The target is Biogenesis of lysosome-related organelles complex 1 subunit 7, from Bergeyella porcorum.

Target sequence: MSSGFMATTTTQSPALSNKFKNKTTEVFYASELLSQISTFPKFQNSDLNQEVSLLKNNISEYVYAVQNHNLIRQEEYLYRIEKSYKKIQSIRKTLSPKDDEIINRHLVRIKSNLYQLQSIKRDSLK

Starting nanobody, numbered sequentially along the chain: DVQLVESGGGLVQPGGSLRLSCAASESLFSLHIMAWYRQGPGEQRELVAVINPGGSANYADSVKGRFTISRDNAKNMVYLLMSNLRPEDTAVYYCNRLSGKPWGQGTQVTVSS

The two are predicted to dock like this:
């Protein structure tokens, strides 16, 4: 008698291909990134808002590159995103603790989603 | 300021092994696809191996089964374990993010009897 739900083996379905898993992951995390940039708040610091605007544009281009399976363009825009992260981290040193906490929360979530998209398994380099 | 420091090269006999190391100073190292390239005498730089943040690796056909790329995201390190080395593996080996610039100085690997 097998009792019901033991969740130890449901993470590996033989019916799912790597291609299907990769597409589902791509769609989910790309959608999360686009949602995150659309809800990114404005601050009282104009230099910060300018860097955030540049970050949002580069994330949009990054998502486009992911959707087109263009690994070279993904890395190019990821480098630009990294430059914006560095500048924002410098500006954060001048922010109130409240604003710093808000911007940090958004940056951490974006970084987590970028990690997932960058970790999609590939059969070959494009 | 991005800095790439390759090390671990040297002179080795055919069939021998070497482990190359790469220290990177990129602030988002853990997000980049990292790569090893090599450039033989009079040749163009060629891609040897890549590894994504999650550890998934791909290799050039000429090194499949002999080379293993790995990474340590906590230490910002990339490694290339080279086994069963052949004279045609003689090259300067470079580490970088995929399609990245600038290049480090590289580390020389010489396979000679």
């Amino acid at each position: 008698m097998s009792s019901g739900f033991m969740a130890t083996t449901t993470t590996q379905s033989p019916a799912l291909s790597n291609k299907f898993k990769n597409k589902t992951t791509e769609v989910f995390y790309a959608s999360e990134l686009l949602s995150q940039i659309s809800t990114f708040p404005k601050f009282q610091n104009s230099d910060l808002n300018q860097e955030v605007s540049l970050l949002k544009n580069n994330i949009s281009e990054y998502v486009y590159a992911v959707q087109n399976h263009n690994l070279i363009r993904q890395e190019e825009y990821l480098y630009r995103i990294e430059k914006s992260y560095k500048k924002i981290q410098s500006i954060r040193k001048t922010l109130s603790p409240k604003d710093d906490e808000i911007i940090n929360r958004h940056l951490v979530r974006i970084k987590s989603n970028l990690y997932q998209l960058q970790s999609i398994k590939r059969d070959s380099l494009k | 300021d991005v800095q790439l420091v390759e090390s671990g090269g040297g002179l080795v006999q055919p069939g021998g092994s070497l482990r190359l190391s790469c220290a990177a100073s990129e602030s988002l190292f853990s997000l980049h696809i990292m790569a090893w390239y090599r450039q033989g005498p009079g040749e163009q730089r060629e891609l040897v191996a890549v590894i994504n943040p999650g550890g998934s690796a791909n290799y050039a056909d000429s090194v499949k089964g002999r080379f293993t790329i790995s990474r340590d995201n906590a230490k910002n390190m990339v490694y290339l374990l080279m086994s069963n080395l052949r004279p045609e593996d003689t090259a300067v080996y470079y580490c970088n993010r995929l399609s990245g610039k600038p290049w480090g100085q590289g580390t020389q690997v010489t396979v000679s009897s």

All structures and binding outcomes here are computed rather than measured.

Against the starting design, S99A is predicted to leave binding essentially unchanged. This CDR3 residue rests against target I72 as either serine or alanine, which suggests that the hydroxyl contributes little. Binder L28 loses its backbone hydrogen bond to target E82 at no evident cost. The starting design remains the running best.

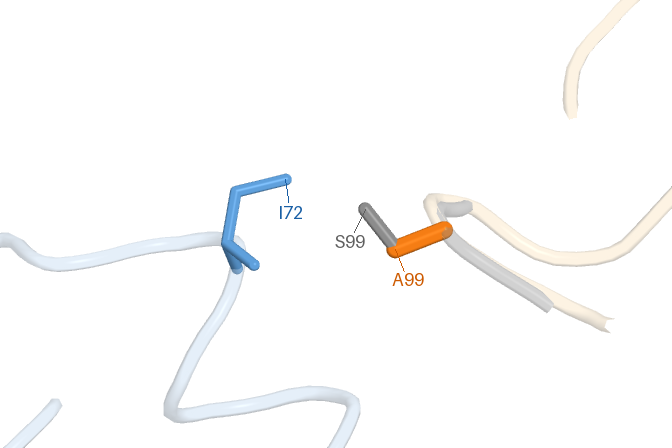
S99A beside target I72, with the old side chain in gray, the new one in orange and the target's residues in blue. Dashes in these pictures mark polar contacts in a single prediction; the text counts only contacts that most of the models share.

L28I: a far worse binder in the prediction. In CDR1, the leucine lies against target E82, Y85 and K111 and hydrogen-bonds to E82 through its backbone. Isoleucine keeps only the packing against E82. The two are equally large and similarly hydrophobic, so shape is the likely problem: isoleucine branches right beside the backbone.

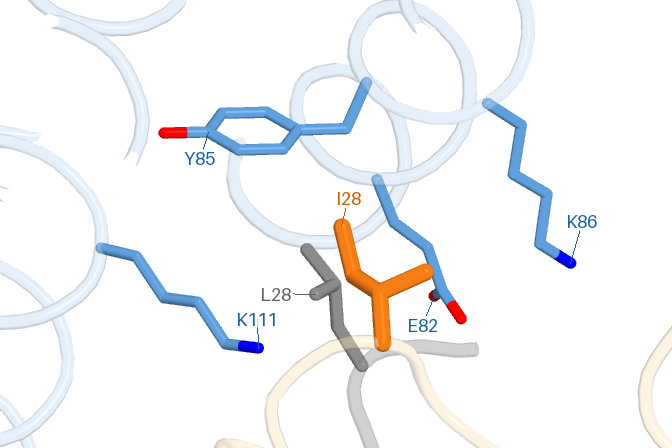
L28I with target E82, Y85, K86 and K111.

With L31V, the binder is expected to bind the target far less avidly. This CDR1 leucine nestles among target L78, K111, L114 and Y115, with a backbone hydrogen bond to Q118. Valine only grazes L78 and Q118, probably because it is too short to fill the space. The pose shifts, and binder L28, N52 and S99 lose contacts too.

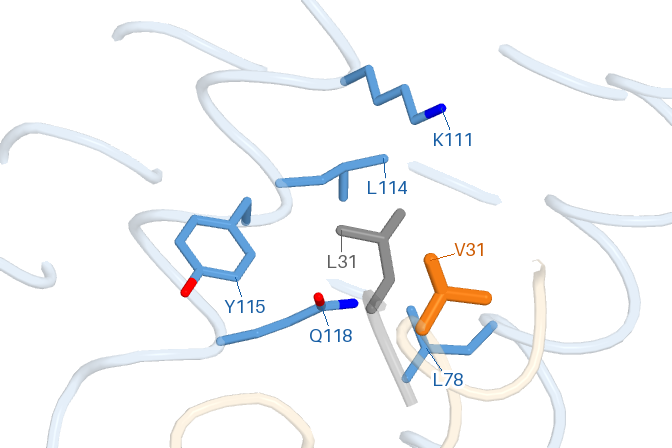
L31V among target L78, K111, L114, Y115 and Q118.

The L28Y mutation sharply reduces predicted affinity for the target. Where leucine sits against target E82, Y85 and K111, tyrosine merely brushes E82, and binder L31 comes away from target L114. Perhaps the site cannot accommodate the full length of a ring tipped with a polar hydroxyl.

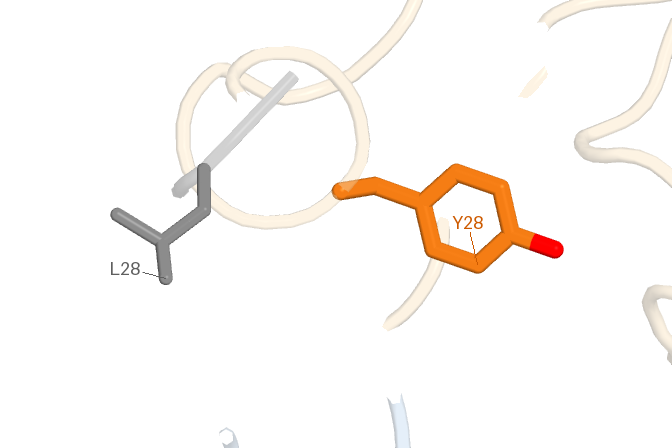
L28Y, with the old binder laid onto the new pose and no target residue near enough to draw.

With S99L in place, the candidate is modelled as binding the target much worse. Serine touches target I72, whereas the leucine variant cannot be placed reliably on the target. A hydrophobic neighbor might seem to invite leucine, but since alanine is tolerated, the simpler inference is that there is room only for something small.

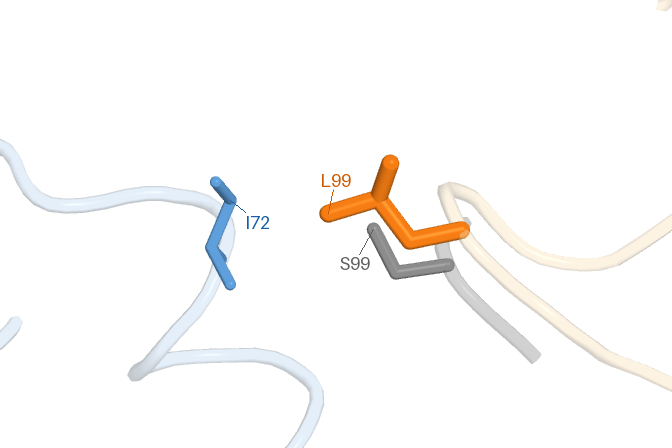
S99L next to target I72.

With N58R in place, the binder is predicted to fall far short of the running best. The CDR2 asparagine lies against target S124, in a loop. Arginine makes only glancing contact with target R122 and S124, and binder L28 loses its backbone bond to target E82. A long, positive side chain may be a poor neighbor for the target's own arginine.

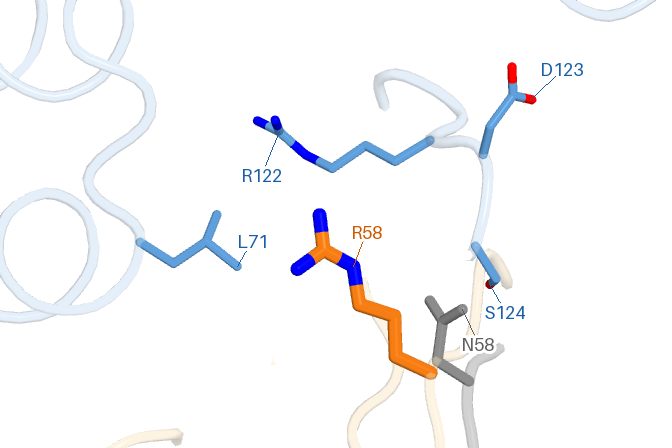
N58R with target L71, R122, D123 and S124.

Against the running best, P53Y is predicted to make a much poorer binder. The CDR2 proline fits against target Y115 and Q118, and with tyrosine no dependable binding arrangement emerges. Proline is compact and restricts the backbone, so the mutation could both crowd the target helix and loosen the binder's loop.

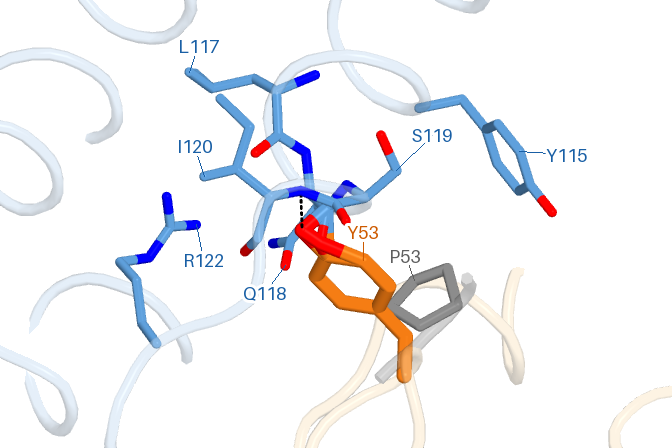
P53Y near target Y115, Q118, S119 and their neighbors.

N58F: a much worse binder, as computed. Phenylalanine spreads across target R122, D123, S124 and L125, where asparagine meets just S124, while binder L98 loses touch with target L71. These contacts do not readily explain so large a drop. The practical point is that touching more of the target need not improve a design.

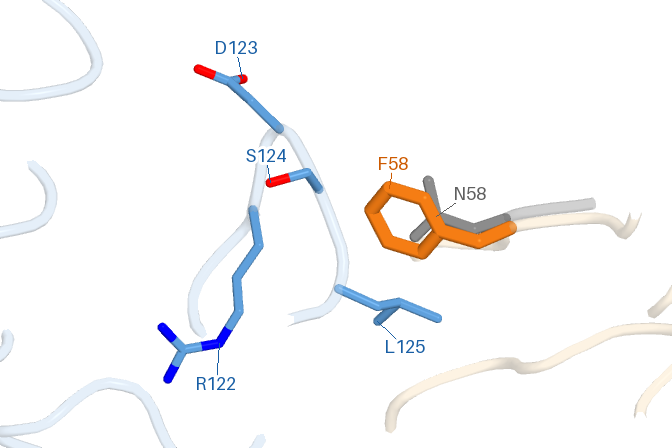
N58F alongside target R122, D123, S124 and L125.

With S27K, the binder is expected to hold the target far less tightly. The CDR1 serine hydrogen-bonds to target E82, but the lysine variant has no trustworthy placement. Although lysine could in principle pair with that glutamate, target K86 is also close, so charge repulsion or sheer length may be the obstacle.

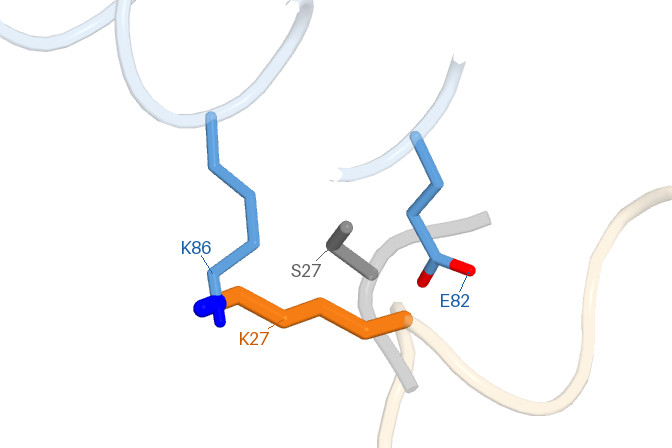
S27K laid onto the earlier design's pose, with target E82 and K86.

The P53Q mutation greatly lowers modelled affinity. Proline's fit against target Y115 and Q118 again gives way to an uncertain complex. With a flexible polar residue faring as badly as an aromatic one, the loss of proline's compact, rigid ring looks like the common cause.

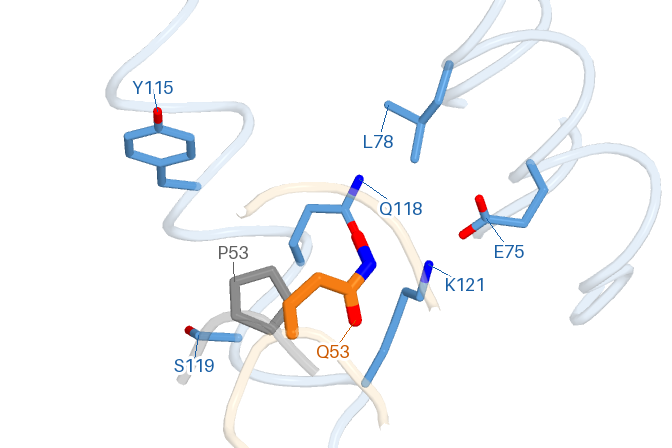
P53Q with target E75, L78, Y115, Q118, S119 and K121.

With S27V in place, the candidate is predicted to bind about the same. Valine cannot make serine's side-chain hydrogen bond to target E82, but it bonds to E82 through its backbone and leans on target K86. Those contacts plausibly compensate for the missing hydroxyl. The mutation is not carried forward.

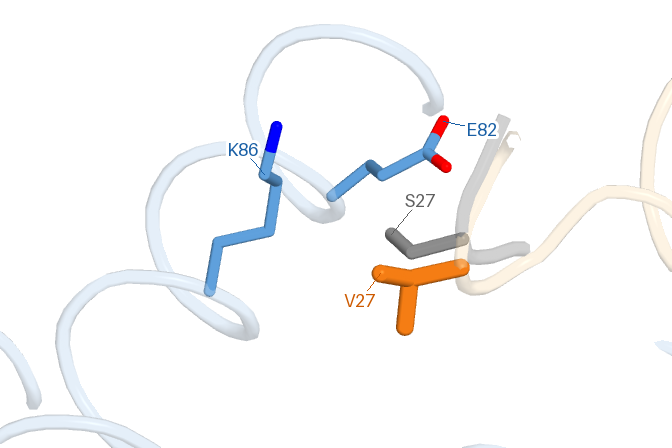
S27V beside target E82 and K86.

With S30Y in place, the modelled binder appears to match the running best. This CDR1 serine only skims target K111 and Y115. Tyrosine settles against Y115, but binder L28 and L31 both lose their packing on target K111, and L28 loses its backbone bond to target E82. Gain and losses may cancel, and the starting design stays in place.

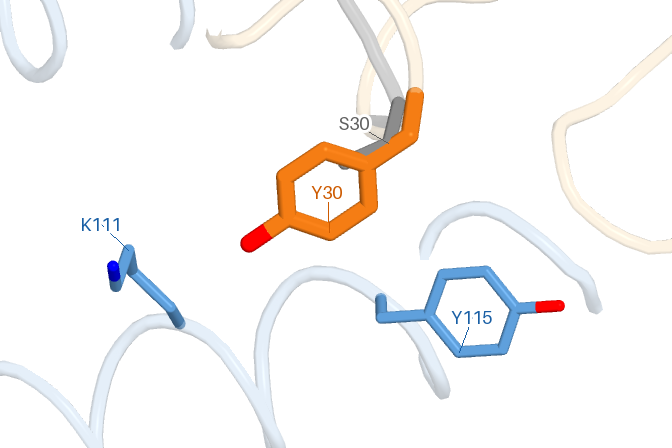
S30Y with target K111 and Y115.

Against the running best, S30D is predicted to give a better binder. Aspartate turns serine's marginal contact with target K111 into a salt bridge, a natural pairing for a short acid beside a lysine. Elsewhere, binder D1 gains a hydrogen bond to target Y79 and binder H32 packs against that same tyrosine, while binder L28 loses its backbone bond to target E82. The charge pair is a plausible source of the gain, and this candidate becomes the running best.

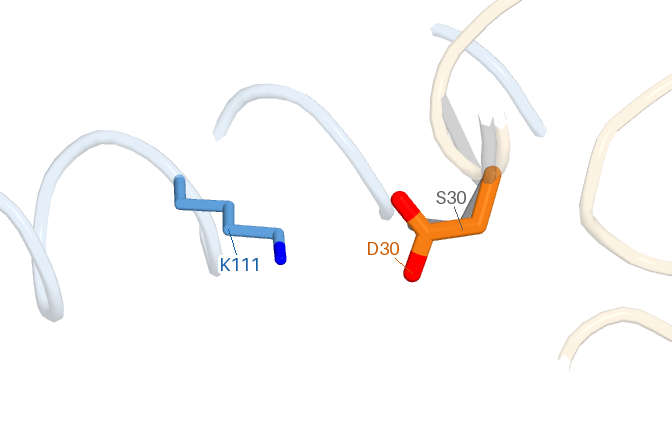
S30D next to target K111.

L28R: a far worse binder by prediction. Leucine's packing against target E82, Y85 and K111 is replaced by a complex too uncertain to interpret. The site probably prefers a nonpolar occupant, since even glutamate and lysine offer hydrocarbon stems to pack against, and arginine would bring a positive charge close to K111.

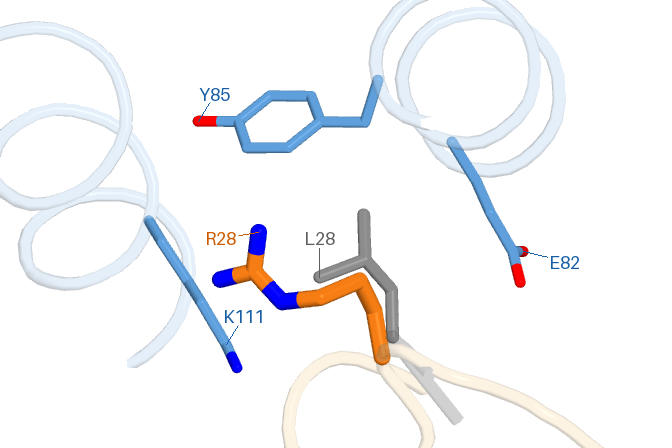
L28R laid onto the earlier design's pose, with target E82, Y85 and K111.

With L28F, the binder is expected to bind the target more avidly. Phenylalanine retains leucine's contacts with target E82, Y85 and K111 and also reaches L78 and I81. Its backbone hydrogen-bonds to target E82, and binder S27 gains backbone and side-chain bonds to that glutamate. The improvement comes despite the loss of binder D30's salt bridge to target K111 and binder D1's bond to target Y79.

A nonpolar ring seems to fill this site more completely. The contrast with tyrosine points to the hydroxyl as a liability, although that candidate also lacks S30D. The running best now carries both S30D and L28F.

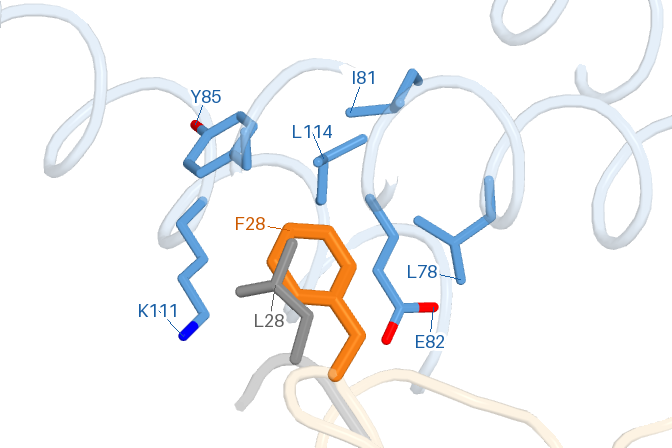
L28F among target L78, I81, E82, Y85, K111 and L114.

The F28I mutation reduces predicted affinity for the target. The ring's broad contact with target L78, I81, E82, Y85 and K111 shrinks to a light touch on E82, and binder S27 loses its backbone bond there. Binder L31 gains contact with target L78, and binder E26 moves away from the like-charged target E82, but these do not appear to compensate. Isoleucine again looks poorly shaped for this site, so phenylalanine stays.

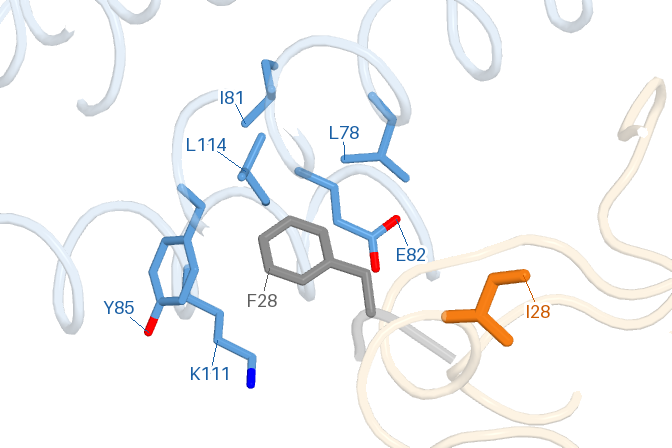
F28I with target L78, I81, E82, Y85, K111 and L114.

With K101R in place, the candidate is computed to bind much as before. Neither lysine nor arginine at this CDR3 position makes lasting contact with the target, and the charge is preserved, which fits a neutral result. Binder E26 stops packing against target E82 with little apparent effect. The running best keeps its lysine.

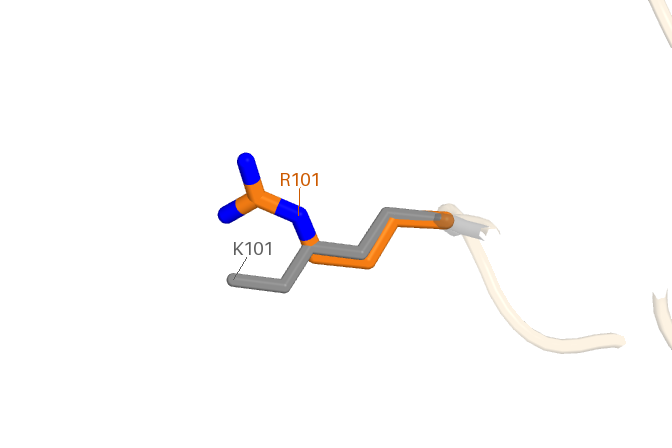
K101R, with no target residue close enough to draw.

With R97E in place, the binder is predicted to underperform the running best by a wide margin. The CDR3 arginine lies against target Y79, whereas glutamate puts a negative charge near target E75 and E82, making repulsion a likely contributor. Binder S27 also loses its backbone bond to target E82, and binder S99 trades contact with target I72 for E75.

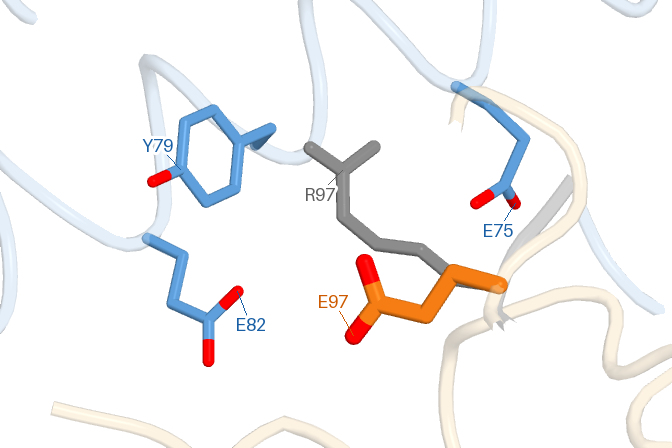
R97E near target E75, Y79 and E82.

Against the running best, R97W is predicted to leave a much poorer binder. Tryptophan still meets target Y79, but binder I33, L98 and S99 lose their packing against target L71, E75 and I72, respectively. The bulky ring may disturb its neighbors. Both mutations at this position also remove a positive charge from beside an acidic patch, which suggests that arginine supplies more than packing.

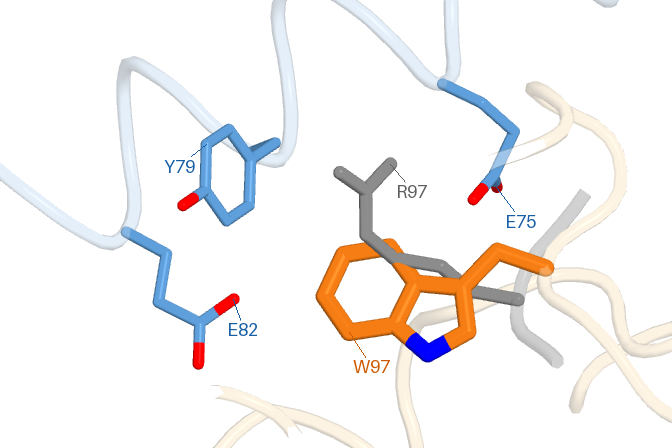
R97W with target E75, Y79 and E82.

The best design overall is the starting nanobody with L28F and S30D, and it is predicted to bind far better than the start, with a confidently modelled interface.

Final sequence: DVQLVESGGGLVQPGGSLRLSCAASESFFDLHIMAWYRQGPGEQRELVAVINPGGSANYADSVKGRFTISRDNAKNMVYLLMSNLRPEDTAVYYCNRLSGKPWGQGTQVTVSS

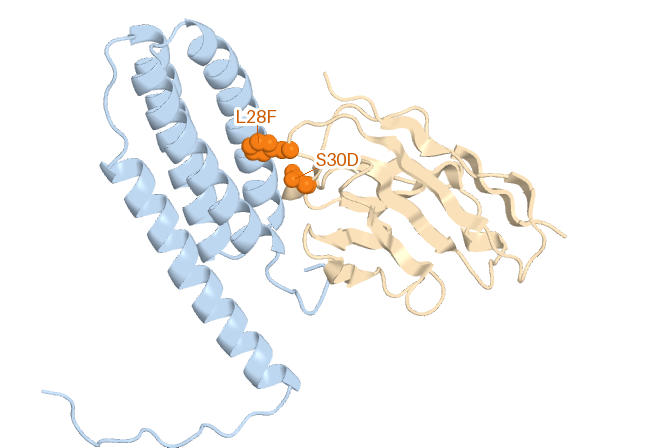
The whole final complex, with the target in pale blue, the binder in pale orange and the L28F and S30D side chains as orange spheres.

For this target, the predictions favor a well-shaped hydrophobic fit between CDR1 and the target's helices. Binder position 28 does best with phenylalanine, against target L78, I81, E82, Y85 and K111. Leucine is serviceable there, while isoleucine, tyrosine and arginine are ones to avoid. Position 31 favors leucine's reach toward target L114 and Y115 over the shorter valine. Aspartate is the preferred residue tried at position 30, though its salt bridge is absent from the final model and its value alongside F28 is not tested separately.

Around that core, binder S27 and H32 hydrogen-bond to target E82, and binder H32 and I33 to target E75. In CDR2, N52, G54 and N58 form hydrogen bonds along the target stretch from S119 to D123, while binder L47 and V50 cover target L125. Of these binder positions, only 27 and 58 are varied, so the case for the others rests on modelled contacts alone.

The predictions also favor keeping proline at 53, asparagine at 58 and arginine at 97, with small residues at 27 (serine or valine) and 99 (serine or alanine). They disfavor added bulk at these positions, an acid facing target E75 and E82, and long positive side chains beside target K86, K111 or R122.